# Reading a Mixed Helical Surface, One Mutant at a Time

The target is the chemotaxis methyl-accepting receptor HlyB-like 4HB MCP domain-containing protein from an Acidobacteriota bacterium. The binder is an 82-residue minibinder. Structures and outcomes alike are computed, not measured: every effect reported here rests on how a structure prediction model scores the interface.

Target sequence: MMIIASVETYAQKKRPTTTKRRPAATAPAVVDMRPEASQVSEQITIFTKFLYVYGKIVNGLEFAEDQAKRGQVTPEIVAQNRKSKEALVANINGLRVGIEKIVQEFKSNPRMQVQYLKLSYASEAAANAEQLASASRYDEAGQAMVTAIQRMAETMLSMRLM

Starting binder sequence: MEKASKAARFFARIRPILKRILEQLIEIYEETGLMDDKEIKKRKKEYKEFLDTMGAYAYYEEFVDDDDEDEDEKKKKKKKKK

Folding the sequences together gives this model.
């Protein structure tokens, strides 16, 4: 049962579902960035929700891995811990992929080249987090995910100046 | 540094950074027109809930950062500042 995967999938696919129409009846010159801003904001929310669950799961993983190094756990606990770590790493990969999809959309838009480059730094930070978590460097992986959020926020800030 | 759980220590370390980032984002949303007011309100509520939840699980005698508007939350848990 993985709240993390459920939240990520839902948030990435879903925008506000109550009403489809924005006040887009206006000419959209200035507001062309609103869908893009919403996409990035959703990713920030997904990462933040994940970080809460991440912190709780990692606490158990580090303890169990320390016990396993001392031969103080059963094979069943070792297998369970490995499965949990694999799920955690897979979720971080899913977060990175979600950012990368937006990066590719921004890359193809000549008006979004600043945001494309800034958002690429967030994707890089998420890739770093994935590598660190795979190496059981969970504190550093968590910090890299916070960095990814920082880079996404900087991307949002750059939209303000347009 | 005391003997807090690892989860509590992790949340105590990242929460003040996240709080600063998320508060800055709300300012951007409010100033720019990039999001409508209904969505801004939703994001503010979500971010506050995440930060409050992290704070409720992480506890030392001193918090790394806090929000000072939650007097009732203090009574609910061993608190310091919010």
């Amino acid at each position: 049962m993985m709240i993390i995967a459920s939240v990520e999938t839902y948030a990435q696919k879903k925008r506000p579902t109550t009403t489809k129409r924005r006040p887009a009846a206006t000419a959209p010159a200035v507001v062309d960035m609103r869908p893009e801003a919403s996409q990035v904001s959703e990713q920030i929310t997904i990462f933040t929700k994940f970080l809460y669950v991440y912190g709780k799961i990692v606490n158990g993983l580090e303890f169990a891995e320390d016990q396993a190094k001392r031969g103080q756990v059963t094979p069943e606990i070792v297998a369970q811990n490995r499965k949990s770590k694999e799920a955690l790493v897979a979720n971080i990969n899913g977060l990175r992929v979600g950012i990368e999809k937006i990066v590719q959309e921004f890359k193809s838009n000549p008006r979004m080249q600043v945001q494309y480059l800034k958002l690429s730094y967030a994707s890089e930070a998420a890739a770093n987090a994935e590598q660190l978590a795979s190496a059981s460097r969970y504190d550093e992986a968590g910090q890299a995910m916070v960095t990814a959020i920082q880079r996404m926020a900087e991307t949002m800030l750059s939209m303000r100046l347009m | 540094m005391e003997k807090a759980s690892k989860a509590a220590r992790f949340f105590a370390r990242i929460r003040p950074i996240l709080k600063r980032i998320l508060e800055q984002l709300i300012e951007i949303y409010e100033e720019t027109g990039l999001m409508d007011d209904k969505e801004i309100k939703k994001r503010k509520k979500e971010y506050k809930e995440f930060l409050d939840t992290m704070g409720a699980y992480a506890y030392y005698e001193e918090f790394v950062d806090d929000d000072d508007e939650d007097e009732d939350e203090k009574k609910k848990k061993k608190k310091k500042k919010k």

The site is a helical surface of mixed character. Greasy target residues such as Leu51, Val146, Ile149, Met156 and Leu157 sit among charged ones: Glu62 and Asp139 are negative, while Lys49, Lys56 and Arg160 are positive. A binder must cover the greasy parts without burying a charge that has no partner. The starting design does this with a long first helix, a short loop around its Leu34, and a second helix. Each mutant below is compared with the running best.

## 1. F10H, E31L, Y57I

These changes touch both helices. The binder's Phe10 packs on target Leu51, Tyr54, Gly55 and Gly142; its Glu31 forms a salt bridge with Arg160; its Tyr57 packs on Tyr52. Together, the changes are predicted to be severely damaging, and the running best stays as it was. The model no longer places the binder with confidence, so there are no new contacts to read. Losing an aromatic ring, a charge and a second ring may each contribute, but the blame can't be divided.

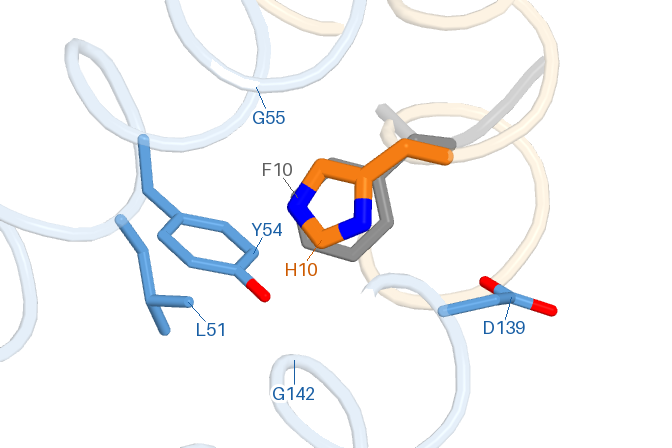
F10H, with the old side chain in gray, the new one in orange and target residues including Leu51, Tyr54 and Gly142 in blue. Only one of the repeated predictions is pictured each time, with dashes for its possible hydrogen bonds; the discussion ignores those that don't recur across predictions.

## 2. K38H

Lys38, early in the binder's second helix, has no lasting contact with the target. Changing it to histidine is predicted to be neutral, and the running best is kept. His38 finds no lasting contact either, which probably explains why the swap matters so little.

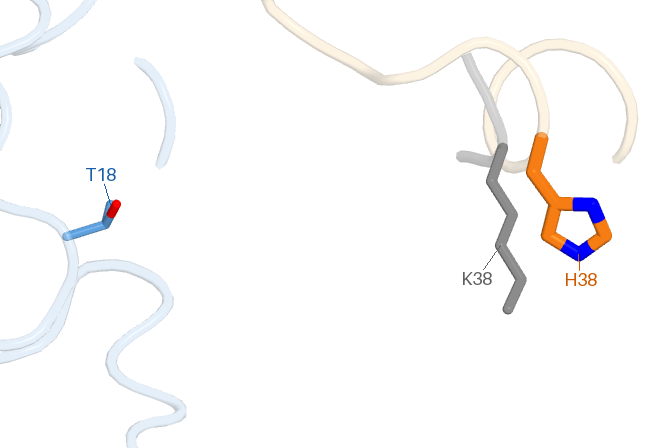
K38H, drawn with target residue Thr18.

## 3. L34Y

Leu34 lies in the binder's loop and packs on target Met33, Ala37 and Met159. With tyrosine here, predicted binding is weaker, and the change is dropped. Yet Tyr34 keeps all three neighbors, adds Arg34, and its side chain hydrogen-bonds to the backbone of Met159. Elsewhere, the binder's Ile14 loses Leu51 and its Tyr57 loses Tyr52. The local contacts don't explain the result; those distant losses may be part of it.

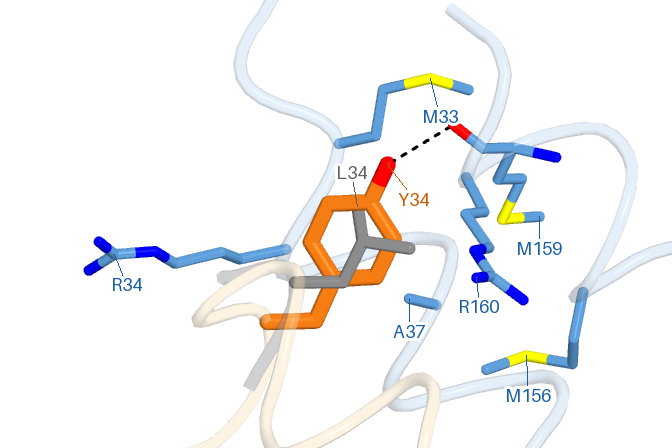
L34Y, drawn with target residues including Met33, Ala37 and Met159.

## 4. K6F

Lys6 sits near the start of the binder's first helix. It packs on target Glu62 and pairs with it in a salt bridge, while its backbone hydrogen-bonds to Asn59. The change to phenylalanine gives up that charge pair. It is predicted to be advantageous, and this mutant becomes the running best. Phe6 packs on Tyr54, Gly55, Val58, Glu62, Tyr138 and Asp139, and the backbone bond to Asn59 remains. A likely reason is that an aromatic ring gains more from these neighbors, two of them tyrosines, than lysine gained from one charge pair.

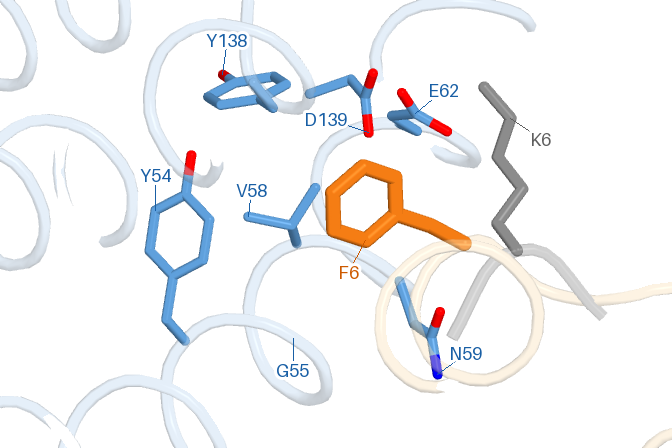
K6F, drawn with target residues including Tyr54, Val58, Glu62 and Tyr138.

## 5. F10L, Q24H, L34K

In the running best, Phe10 packs on target Leu51, Tyr54 and Gly142, Gln24 only grazes Leu157, and Leu34 packs on Met33 and Ala37. Predicted binding is far weaker with all three changes, so none is carried forward. No confident placement survives. Putting lysine's charge where leucine met greasy neighbors is a plausible cause, but the loss of the ring at position 10 is another.

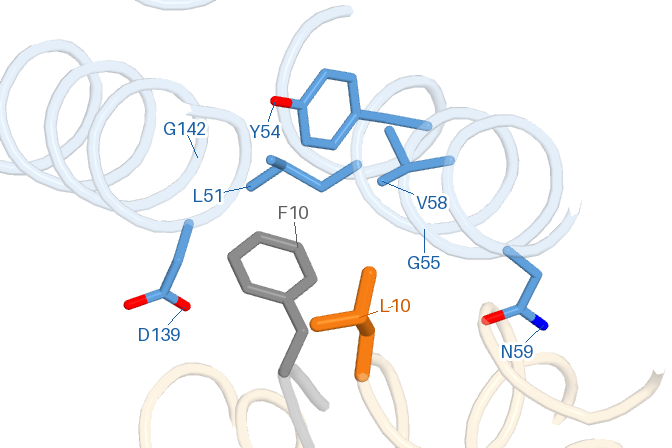
F10L, with the variant laid onto the earlier design's pose beside target residues including Leu51, Tyr54 and Gly142.

## 6. F6R, I17Y, L25V

All three positions are in the binder's first helix. Phe6 has the broad aromatic contacts described above, Ile17 lightly brushes target Val146, and Leu25 packs on Ile44, Ala153 and Met156. As a set, the changes are predicted to be deleterious, and the running best stands. Arg6 forms salt bridges with Glu62 and Asp66 but packs only on Glu62. Tyr17 still just brushes Val146, and Val25 keeps only Met156. Lost greasy contact at positions 6 and 25 probably outweighs the new charge pairs, though the shares are unknown.

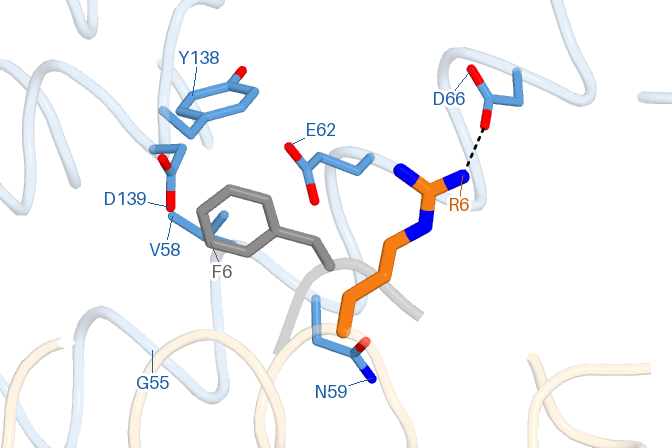
F6R, drawn with target residues including Val58, Glu62, Asp66 and Tyr138.

## 7. I28V

Ile28, late in the first helix, packs on target Leu157. Trimming it to valine is predicted to be tolerated, with no real difference either way, and the running best is unchanged. Val28 still packs on Leu157 and also meets Arg160. Both side chains are greasy and similar in size, which likely accounts for the even result.

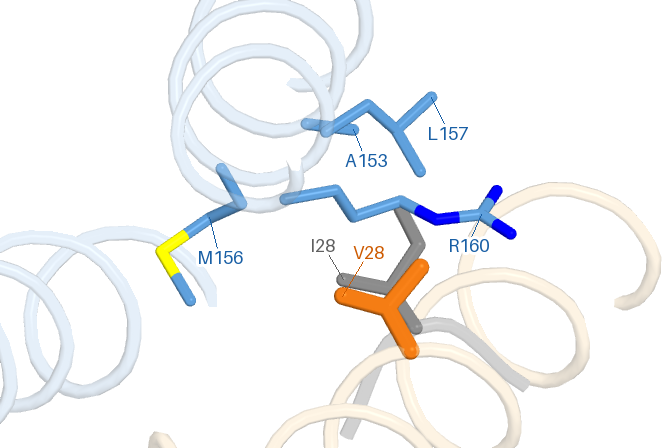
I28V, drawn with target residues including Met156, Leu157 and Arg160.

## 8. L22F

Leu22, in the first helix, makes only marginal contact with target Ile44. Phenylalanine in its place is predicted to be neutral, and it is not carried forward. Phe22 packs on Thr48, while its neighbors shuffle: the binder's Leu18 trades Ile149 for Leu51, and Leu25 loses Met156 as Ile28 gains it. The gains and losses seem to cancel roughly.

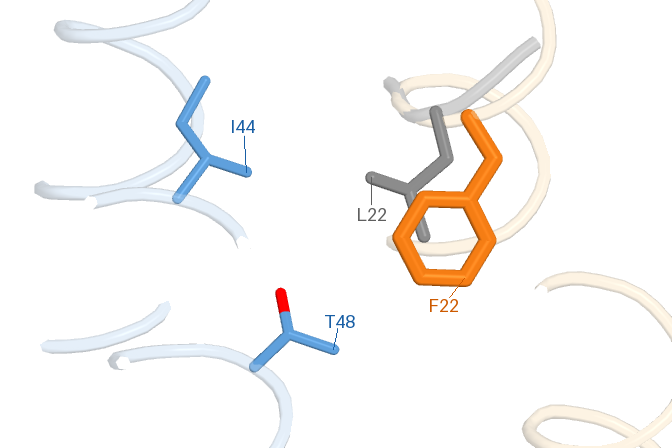
L22F, drawn with target residues Ile44 and Thr48.

## 9. F10I, Y29T, E31W

Phe10 again packs on target Leu51, Tyr54 and Gly142. Tyr29 hydrogen-bonds to Ser41 and packs on Met156, and Glu31 holds its salt bridge with Arg160. This mutant is predicted to be severely deleterious, leaving the running best in place. The model offers no confident pose to inspect. Isoleucine is greasy but not aromatic, and tryptophan can't replace glutamate's charge; either loss could matter, as could the one at Tyr29.

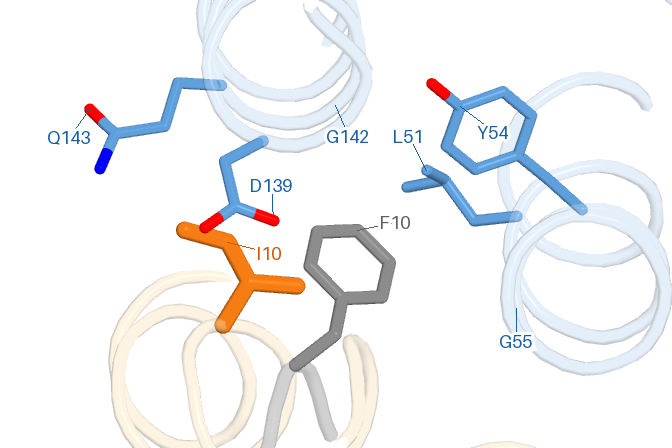
F10I, drawn with target residues including Leu51, Tyr54 and Gly142.

## 10. F6Y, L34K, E39S

Phe6 lies among target Tyr54, Val58, Tyr138 and their neighbors, Leu34 packs on Met33 and Ala37, and Glu39 has no lasting contact. The combination is predicted to be highly damaging, and it is set aside. Again the binder has no reliable placement. A charged lysine against the greasy residues at the loop is a reasonable suspect, but tyrosine's added hydroxyl at position 6 can't be cleared.

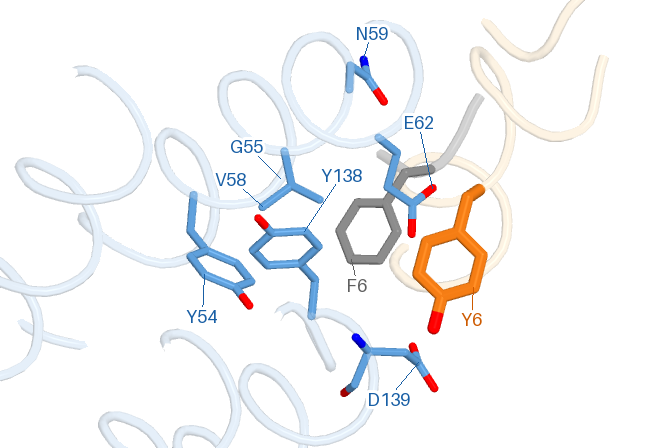
F6Y, with the variant laid onto the earlier design's pose beside target residues including Tyr54, Val58 and Tyr138.

## 11. R43P

Arg43, in the binder's second helix, hydrogen-bonds to target Ser41 and Thr45. With proline, predicted binding is weaker, so arginine stays. Pro43 has no lasting contact with the target. New salt bridges from the binder's Glu39 to Arg34 and Glu46 to Lys49 don't make up the difference. The likely reason is that proline's side chain cannot hydrogen-bond.

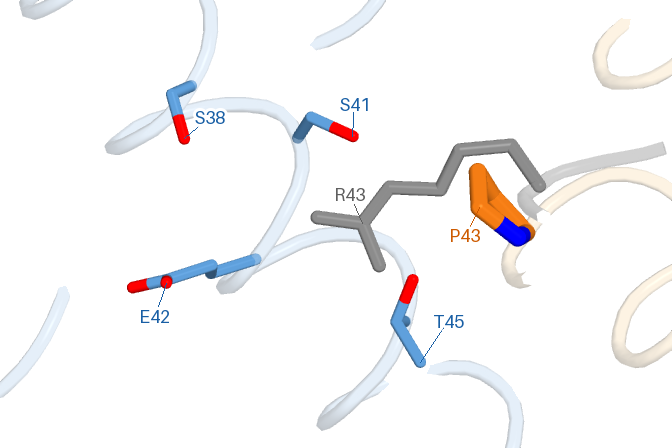
R43P, drawn with target residues including Ser41 and Thr45.

## 12. R43K, F50Y, Y57E

These changes all fall in the second helix. Arg43 bonds to target Ser41 and Thr45; Phe50 packs on Thr45, Thr48 and Lys49; Tyr57 packs on Tyr52 and Lys56 and hydrogen-bonds to Asn59. Together they are predicted to be beneficial, and all three enter the running best. Lys43 keeps the bond to Thr45, and Tyr50 keeps all of Phe50's neighbors. Glu57 packs on Tyr52 and Lys56, hydrogen-bonds to Tyr52 and forms a salt bridge with Lys56. That opposite-charge pair is an attractive explanation, but this mutant alone can't separate it from the other two changes.

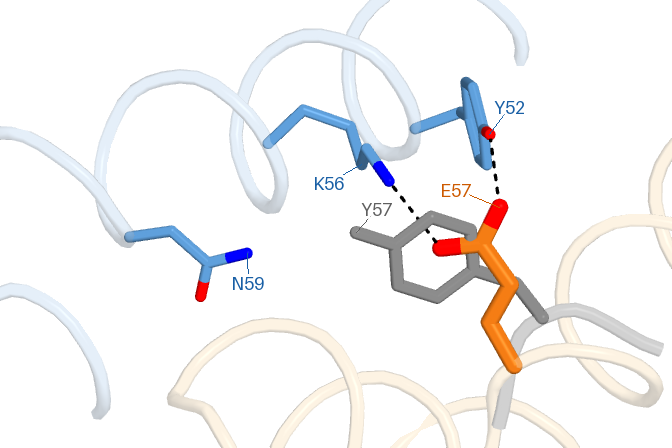
Y57E, drawn with target residues Tyr52, Lys56 and Asn59.

## 13. F11W

Phe11, in the first helix, packs on target Tyr52 and Gly55. The larger tryptophan is predicted to be deleterious, and phenylalanine is retained. Trp11 actually gains contacts: it packs on Lys56 as well, and its side chain hydrogen-bonds to the backbone of Leu51. A few contacts disappear elsewhere, including Leu34 with Met159 and Tyr50 with Thr45. The bulkier ring may disturb the fit, but the contacts don't settle it.

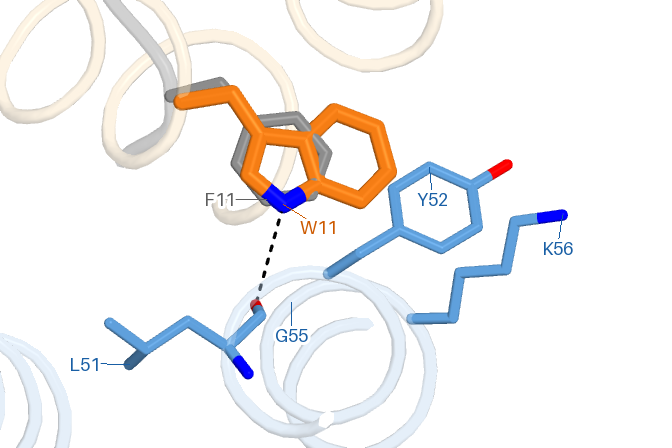
F11W, drawn with target residues Leu51, Tyr52, Gly55 and Lys56.

## 14. E57Y

This change restores tyrosine at position 57 while leaving Lys43 and Tyr50 in place. Glu57 has its salt bridge with target Lys56, its hydrogen bond to Tyr52, and packing on both. Predicted binding is weaker without it, and the running best keeps glutamate. Tyr57 packs only on Lys56. This isolates the position: glutamate is favored over tyrosine here, probably because its negative charge suits Lys56.

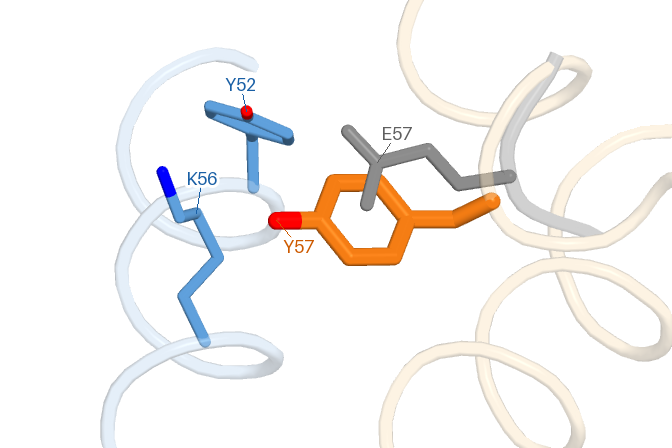
E57Y, drawn with target residues Tyr52 and Lys56.

## 15. F6W, I14L, Y50F

Phe6 touches target Tyr54, Gly55, Val58, Asn59, Glu62, Tyr138 and Asp139. Ile14 packs on Leu51 and Val146, and Tyr50 on Thr45, Thr48 and Lys49. The trio is predicted to be damaging, and none of it is kept. Trp6 loses Tyr54, Leu14 keeps both neighbors, and Phe50 loses Thr45. The binder's Arg9 also loses its salt bridge with Glu62, a plausible cost, though no single change can be blamed.

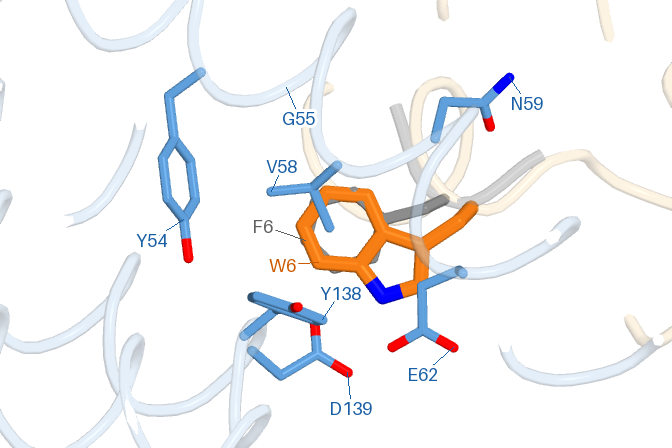
F6W, drawn with target residues including Tyr54, Val58, Glu62 and Tyr138.

## 16. L34E

Leu34 now packs on target Val30, Met33, Ala37 and Met159. Glutamate there is predicted to be disadvantageous, and the running best holds. Glu34 packs only on Arg34, with no salt bridge seen. The probable reason is that a charged side chain is a poor substitute for leucine among greasy neighbors.

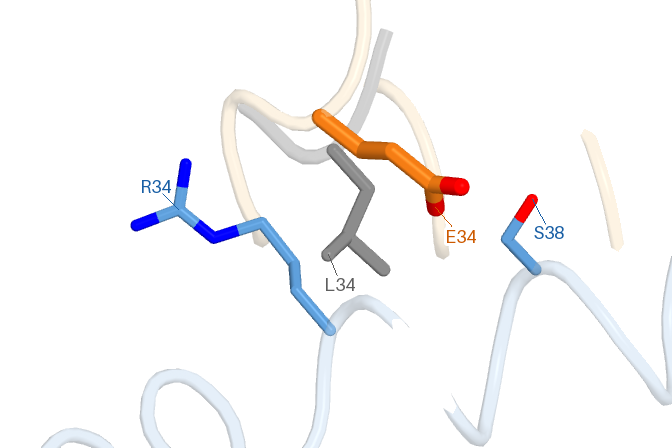
L34E, with the old binder laid onto the new pose beside target residues Arg34 and Ser38.

## The best design

The overall best is the mutant from section 12, which carries K6F, R43K, F50Y and Y57E. Its predicted binding is far stronger than the starting design's.

Final binder sequence: MEKASFAARFFARIRPILKRILEQLIEIYEETGLMDDKEIKKKKKEYKEYLDTMGAEAYYEEFVDDDDEDEDEKKKKKKKKK

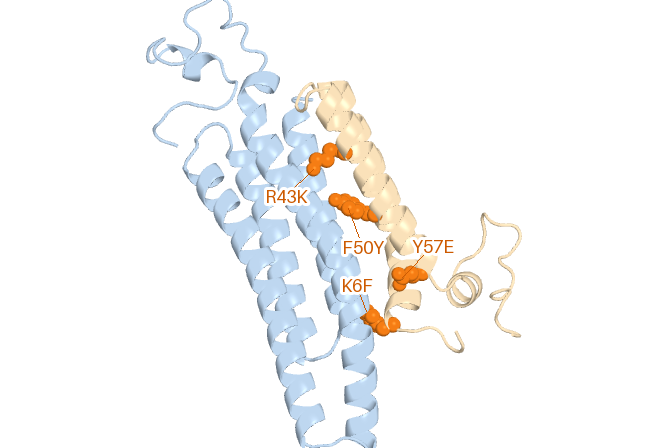
The whole final complex, with the target in pale blue, the binder in pale orange and the side chains that differ from the start as orange spheres.

## What this target wants from a binder

The predictions favor a greasy first helix with charges at its edges. Position 6 wants phenylalanine: it beats lysine directly, while arginine, tyrosine and tryptophan appear only in losing combinations. Phe10 is probably important too, since every mutant replacing it fares far worse, but it was never changed alone. Phe11 is preferred to tryptophan. Further along, Ile14, Leu18 and Leu25 cover target residues such as Leu51, Ile149 and Met156, and positions 22 and 28 accept another greasy side chain.

In the loop, position 34 wants leucine. Tyrosine and glutamate are each worse alone, and lysine appears only in combinations that fail badly.

Charge works where a partner waits. Glu57 suits target Lys56, and Glu31 faces Arg160, though Glu31 was replaced only alongside other changes. Position 43 favors a side chain that can hydrogen-bond to Thr45, so proline is best avoided; whether lysine improves on arginine, or Tyr50 on Phe50, remains untested on its own. Above all, avoid placing charge against the greasy loop site, and don't assume that a larger side chain or an extra contact means stronger predicted binding.